# Side-chain changes in an antibody Fv against a Campylobacterota cytochrome c

Target, cytochrome c from Campylobacterota (possibly a single domain): MKKIICAIFFGTCLLSTSLYASTVKGKIFYAQYLKPVCGFNGEVMGKKHTVSEWKTFYDNNQLSLAIKALCPNAPLMTTEKDLTNLYHFLSSFASDSGNVPSCN

Starting Fv: VH: EVQLVQSGAEVKKPGASVKVSCKASGYTSTIYYMHWVRQAPGQGLEWIGGILNFGGVTKYRQKFQGRVTMTADTSTSTVYMELSSLRSEDTAVYYCARDAPDDEDEEPLYAFGVWGQGTLVTVSS VL: DVQVTQSPSSLSASVGDRVTITCRSSQSLKDDEDVIFLSWYLHKPGKAPQLLIYEASNRASGVPDRFSGSGSGTDFTLTISSLQPEDFATYYCMQLLTTPSTFGQGTKVEIK

A model of the two together, with the target as the first chain:
Amino acid sequence: MKKIICAIFFGTCLLSTSLYASTVKGKIFYAQYLKPVCGFNGEVMGKKHTVSEWKTFYDNNQLSLAIKALCPNAPLMTTEKDLTNLYHFLSSFASDSGNVPSCN
Amino acid sequence: EVQLVQSGAEVKKPGASVKVSCKASGYTSTIYYMHWVRQAPGQGLEWIGGILNFGGVTKYRQKFQGRVTMTADTSTSTVYMELSSLRSEDTAVYYCARDAPDDEDEEPLYAFGVWGQGTLVTVSS
Amino acid sequence: DVQVTQSPSSLSASVGDRVTITCRSSQSLKDDEDVIFLSWYLHKPGKAPQLLIYEASNRASGVPDRFSGSGSGTDFTLTISSLQPEDFATYYCMQLLTTPSTFGQGTKVEIK
């Protein structure tokens, strides 16, 4: 029982570390390549949908279209790793996440 | 795999304009900045400006503002830099350089990872 | 504009020597996420510049492990642990945190 709990907990920690790295990559991708054409930071975009809504867009290959709906000047993005990083970042600032967008 | 191929050398007179092209070939990301950097004879590297490959977003060093125009043609994967009102001090090798997410190890580079071969622009009477 | 200043402007060294080049920025190159927007390039006459180091300390793909970078904030170092014949070149640091992006003035590494 204790060994199984420790192994599960350890596995959860590894997933959280990988998710954090992807979230940071998504934030930077947004700031460098999307913010200049959208005119607002990605935390503000994340607030526009719930965690569940962002997940639905991502799972159905609609994330790039959802971003374009919020930022018409954004390109249609097809690179899977970029979309995964953007998904983790945007959902981390979803309306029901408890995170607050930065002013800068 | 990604390569940047620039247009050939140019000889111009003072007061003319030059337009240098930079074509991406091979596998590329759908989103990137293209930067332009020059090196005059005996000088260091000088950043001129950059353009996002969509949306018309440009950034120029102030000393070139009003003389430089950068454009992108996404259908041909080509970026252009036009420099007008040329002077002898504009004689330099002009490089394009790509600022894009690193596809090999999935980390952003925050740097100029791929460079064109350079285009010599000579401004002489 | 953010200024980056290299030291020395030139140096002479022999194959096998350890070489250290410094780059100092007029302001911190670290952003709100602790990402460092400092990179190092090698440039030889007649060739395009080549990325060596990004984010102050990460070797670019294909760069030999004799090249290393260190530093954070405003003070950065490029080290070549054992200089090779192909390493005689001019080295530049560059910041990409702010517009305009800026290069150091360059450090020419010459054969002694």

Residues were numbered sequentially along each chain, without an antibody numbering scheme. All structures and effects came from calculations on modelled interfaces, and none from laboratory measurement.

The site on the target was mostly helical. A largely hydrophobic patch of F29, Y33, P36, V37 and the loop residue P75 met the VH loops. Target Y33 lay at its centre, surrounded by VH I31, Y33, L52 and P101 and hydrogen-bonded to VH D99. Target K25 and K81 faced the acidic CDR-H3, target K27 paired with VL E33, and target I28 lay against VH Y110 and VL V35.

## The VH loops, the hydrophobic patch and the flanking lysines

Trial 1 combined VH F54→L with VH P101→L and gave a large predicted loss. In the starting design, VH F54 had rested on target V37 and P75, and VH P101 on target F29 and Y33. The variant could not be placed reliably, so its contacts were unknown. Leucine has neither the flat face of phenylalanine nor the backbone restraint of proline, and either difference could have mattered.

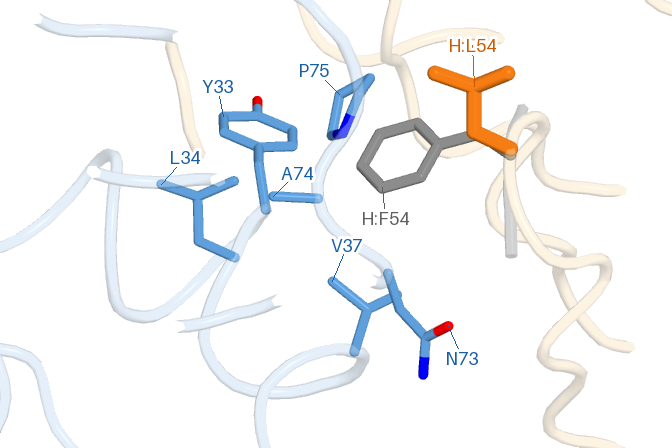
VH F54→L, with the variant laid onto the earlier pose near target Y33, V37 and P75; the old side chain is gray, the new one orange and the target residues blue. Only one of the repeated predictions is pictured each time, with dashes for its possible hydrogen bonds; the discussion ignores those that don't recur across predictions.

In trial 2, VH E106→D increased predicted affinity. The glutamate had made a backbone hydrogen bond to target K25 and leaned on target K81, whereas the aspartate held no persistent contact. The change kept the charge and shortened the side chain by a methylene, but the contacts did not explain the gain. This variant became the running best.

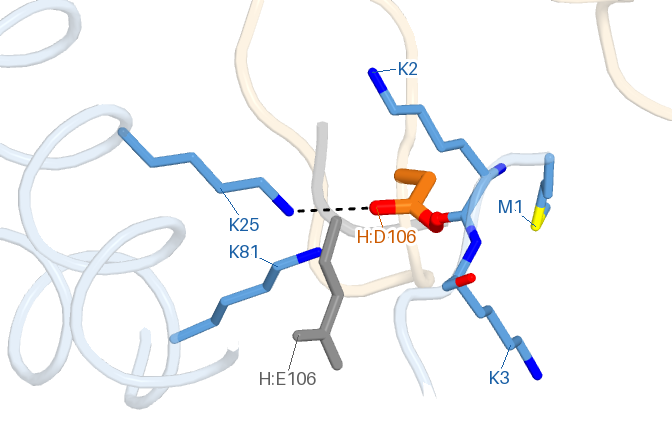
VH E106→D, with target K25 and K81.

Trial 3 paired VH A100→P with the reversal VH D106→E, and predicted affinity was essentially unchanged. The new proline sat against target Y33, which alanine had only grazed, and the glutamate formed a salt bridge with target K25. Meanwhile, VH P101 came away from target F29 and Y33. Gains and losses may have cancelled, and neither change was kept.

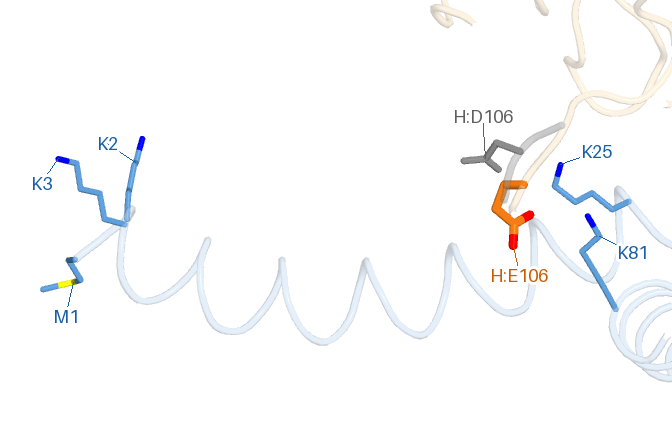
VH D106→E, with target K25 and K81.

Trial 4, VH Y33→W with VH P108→I, outperformed the running best in silico. The VH tyrosine had lain against target Q32 and Y33. Tryptophan stayed on target Y33, reached target P36 and hydrogen-bonded to the backbone of target Q32, as suits a broad ring carrying an NH donor. VH position 108 had no lasting contact before or after, and a salt bridge from VL D32 to target K27 disappeared. Tryptophan seemed the likelier contributor, although this trial did not separate the changes. Both were carried forward.

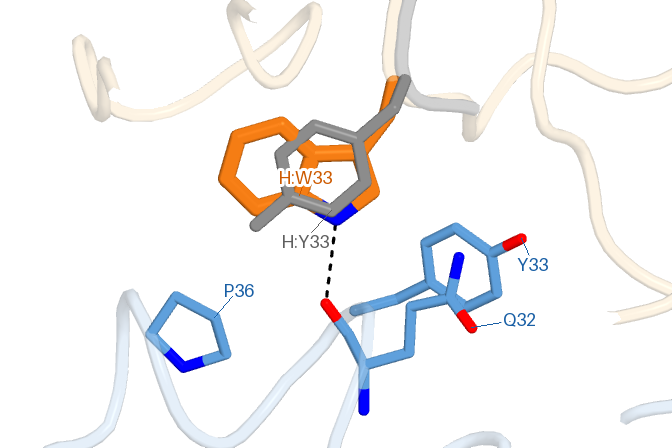
VH Y33→W, with target Q32, Y33 and P36.

Trial 5 introduced VH V57→T and VH P101→E, and the variant was predicted to bind much more weakly. Threonine preserved the valine's contact with target P36, but glutamate gave up the proline's contacts with target F29, Y33 and D82. VH I31 also left target M77, VH F54 left target V37, and VH D99 lost its backbone hydrogen bond to target Y33. A carboxylate was plausibly a poor match for aromatic rings and a nearby aspartate, though the threonine could have shared the blame. Both changes were dropped.

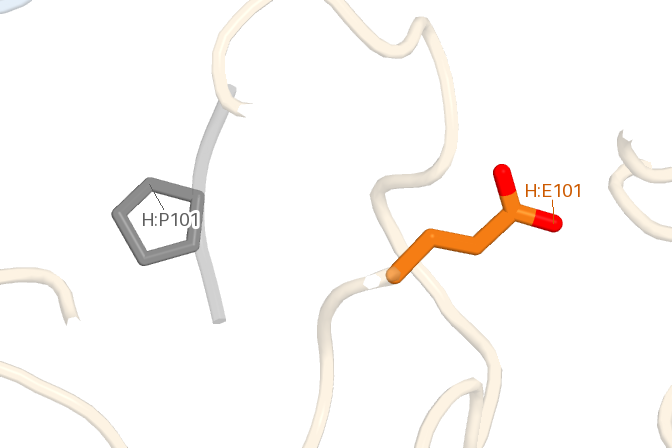
VH P101→E, with the old binder laid onto the new pose and no target residue near enough to draw.

## The VL loops, CDR-H2 and the acidic stretch of CDR-H3

In trial 6, VL D32→T and VL N58→D were predicted to be tolerated, without benefit. VL position 32 only brushed target K27 with either side chain, and VL position 58 never settled against the target. The backbone hydrogen bond from VH D99 to target Y33 was lost at no evident cost. Both positions appeared peripheral, and the running best stood.

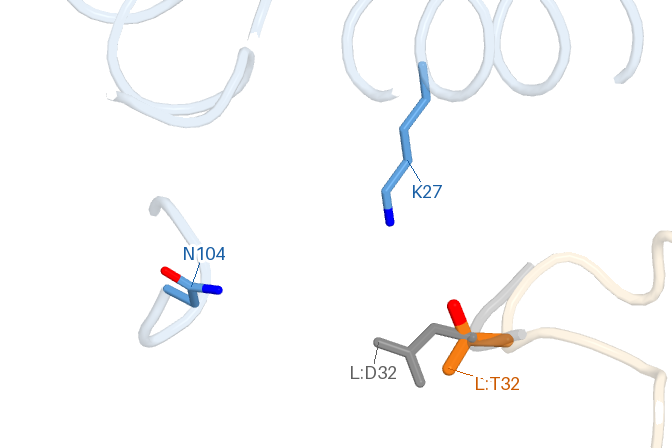
VL D32→T, with target K27 and N104.

Trial 7 made the single change VH V57→Y, and predicted affinity decreased. Tyrosine touched target P36 as valine had, but VH W33 lost its own contact with that proline. A new hydrogen bond from VL E33 to target Y20 did not compensate. The bulky ring may have crowded this edge of the patch, and valine was retained.

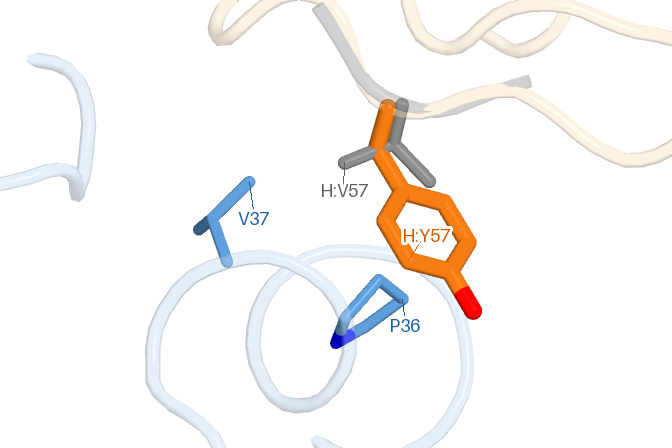
VH V57→Y, with target P36 and V37.

Trial 8, VH D102→N, made little difference to predicted binding. The aspartate had formed a salt bridge with target K25, while the neutral amide found no regular partner. Exposed ion pairs often contribute little because water competes for both charges, which may have applied here. The change was not kept.

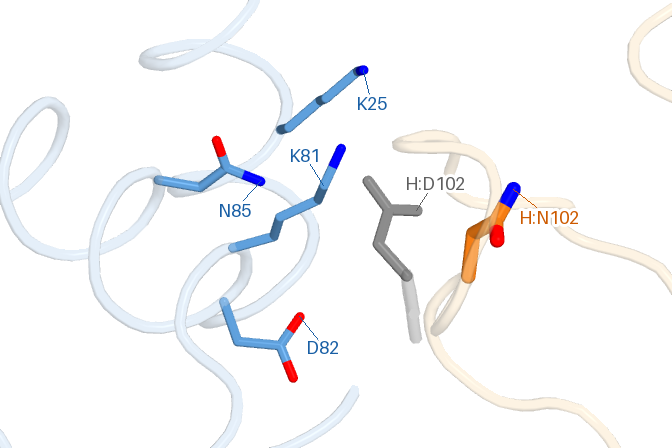
VH D102→N, with target K25, K81, D82 and N85.

In trial 9, VH D105→N was predicted to be neutral. The aspartate had no stable contact, and the asparagine merely skimmed target K81. This charge seemed dispensable, but its removal offered nothing, so the running best stayed as it was.

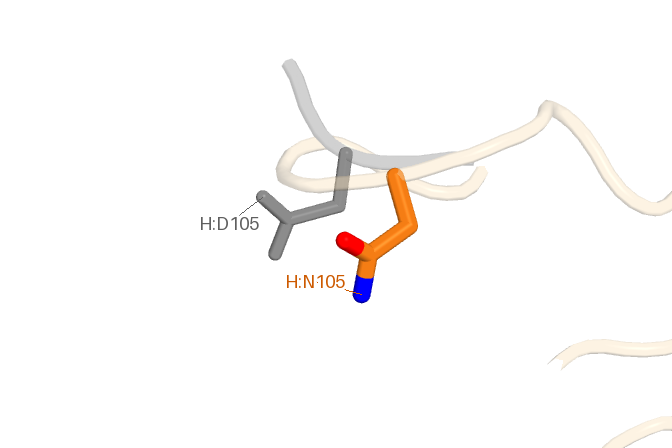
VH D105→N, with the old binder laid onto the new pose and no target residue within drawing distance.

Trial 10 combined VH F54→M with VH L109→Q and was predicted to be severely damaging. Phenylalanine had spanned target V37 and P75, whereas methionine held only P75. Glutamine lost the leucine's faint touch on target K25. VH V57 picked up target V37, but VH I31 lost target M77. As in trial 1, the result suggested a need for an aromatic ring at VH position 54, although a second change again clouded the reading. Neither was adopted.

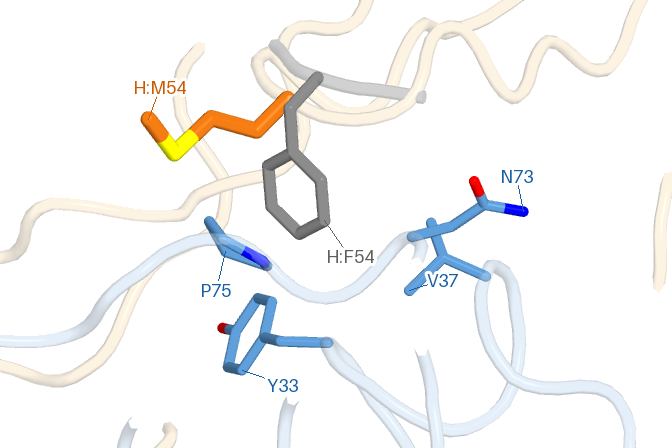
VH F54→M, with target Y33, V37, N73 and P75.

With VH E107→W and VL E55→T, trial 11 roughly matched the running best in silico. Tryptophan gave up a salt bridge to target K25 without finding another partner, and VL position 55 remained disengaged. Elsewhere, VH L109 gained packing against target I28 and a backbone hydrogen bond to target Q32, and VL D32 paired with target K27. Against that, VH P101 left target F29 and Y33, and VH D99 lost its backbone bond to target Y33. CDR-H3 apparently traded contacts of similar worth, and the changes were set aside.

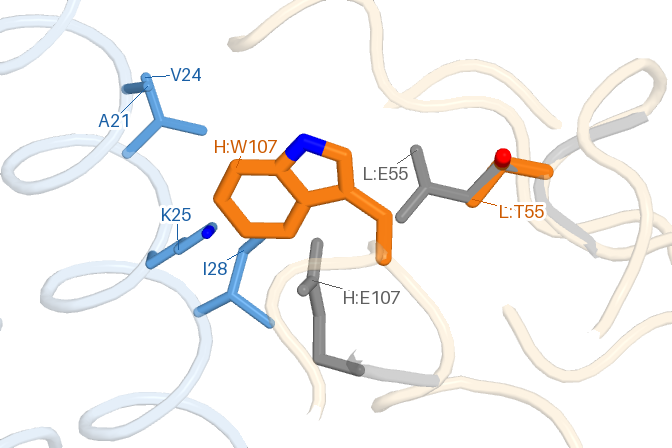
VH E107→W and VL E55→T, with the old binder laid onto the new pose near target A21, V24, K25 and I28.

## Around target Q32 and Y33

Trial 12 introduced VH F54→Y and VH G55→S, and the variant was predicted to bind more tightly. Tyrosine kept the ring contacts with target V37 and P75 and added a hydrogen bond to the backbone of target Y33. Serine, like glycine, scarcely reached target V37. VH L52 took over target P36 from VH W33 and V57, and VH D106 gained a salt bridge with target K25. Adding a hydroxyl while preserving the ring was a plausible explanation, though serine's share was not isolated. Both changes entered the running best.

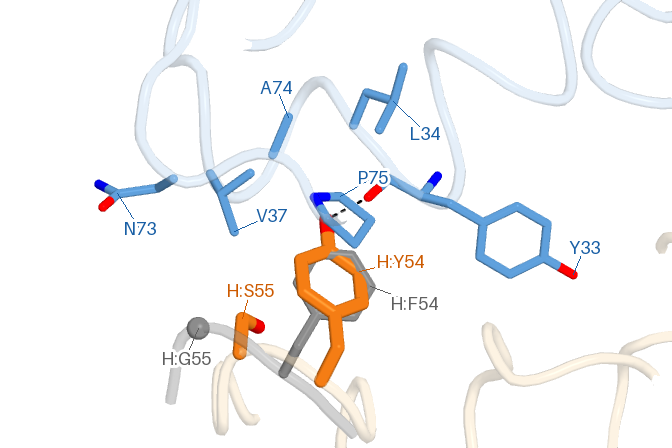
VH F54→Y and VH G55→S, with target Y33, V37 and P75.

Trial 13, VH D99→E, left predicted affinity about level. Aspartate had hydrogen-bonded to target Y33 and lain against it, while the longer glutamate bonded to target Q32 instead. VH W33 regained target P36 and VL E33 bonded to target Y20, but VH D106 lost its salt bridge with target K25. Either acid seemed able to find a polar partner here, and aspartate was kept.

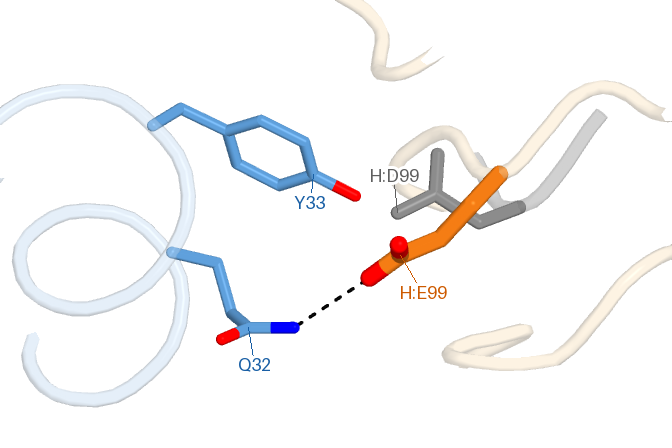
VH D99→E, with target Q32 and Y33.

In trial 14, VH W33→F caused a steep fall in predicted affinity. Tryptophan had bonded to the backbone of target Q32 and pressed against target Y33. Phenylalanine, smaller and without a side-chain donor, made only glancing contact with either. New packing between VH L109 and target I28 did not offset this. Made alone, the change showed how much the modelled interface depended on the tryptophan, which was retained.

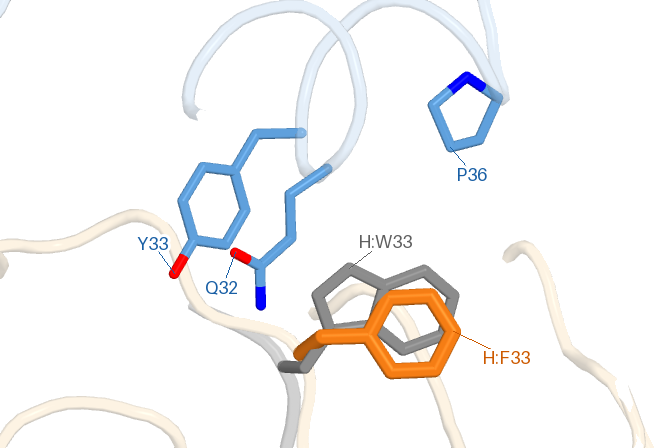
VH W33→F, with target Q32, Y33 and P36.

Trial 15, VH W33→H with VH A100→F, underperformed the running best by a wide margin in silico. Histidine still met target Y33 but did not bond to the backbone of target Q32, and phenylalanine lost the alanine's slight contact with target Y33. The Fv shifted on the target, and the salt bridge from VH D106 to target K25 broke. Histidine may have been too small to stand in for tryptophan, or the added bulk at VH position 100 may have displaced CDR-H3. Both changes were discarded.

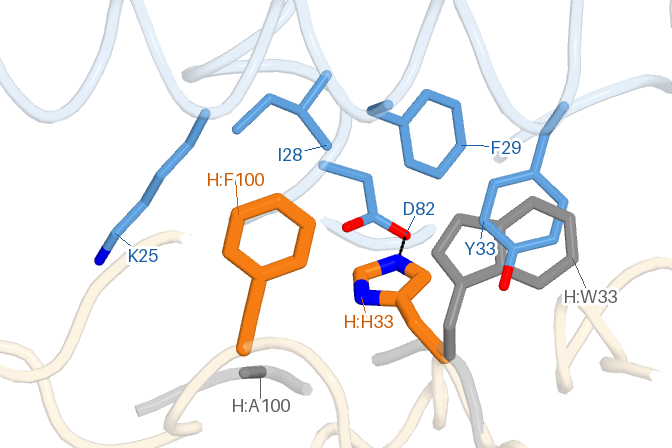
VH W33→H and VH A100→F, with the old binder laid onto the new pose near target K25, I28, F29, Y33 and D82.

## The whole interface

The best design overall came from trial 12 and carried VH Y33→W, F54→Y, G55→S, E106→D and P108→I, with VL unchanged. It was predicted to bind far more tightly than the starting Fv, although confidence in its modelled interface was only moderate.

Final Fv: VH: EVQLVQSGAEVKKPGASVKVSCKASGYTSTIYWMHWVRQAPGQGLEWIGGILNYSGVTKYRQKFQGRVTMTADTSTSTVYMELSSLRSEDTAVYYCARDAPDDEDDEILYAFGVWGQGTLVTVSS VL: DVQVTQSPSSLSASVGDRVTITCRSSQSLKDDEDVIFLSWYLHKPGKAPQLLIYEASNRASGVPDRFSGSGSGTDFTLTISSLQPEDFATYYCMQLLTTPSTFGQGTKVEIK

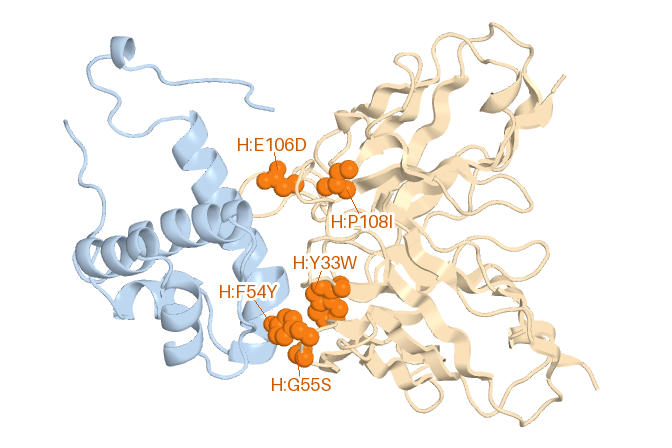
The final complex, with the target pale blue, the binder pale orange and the side chains that differ from the start shown as orange spheres.

The predictions favored large aromatic side chains that both covered the hydrophobic patch and hydrogen-bonded to the target backbone. The clearest case was VH W33, bonded to target Q32. VH Y54, bonded to target Y33 and resting on target V37 and P75, fitted the same pattern but was tested only alongside VH S55. Aliphatic VH I31 and L52 completed the packing around target Y33, and either acid served at VH position 99. VH Y110 and VL V35 covered target I28, and VL E33 paired with target K27, though these three were never varied.

Near target K25 and K81, the predictions favored aspartate at VH position 106, which formed salt bridges with both in the final model, while other acids in that stretch could be replaced at little cost. They disfavored smaller rings at VH position 33 and a bulky tyrosine at VH position 57. On the less direct evidence of paired changes, they also argued against non-aromatic side chains at VH position 54 and against replacing VH P101.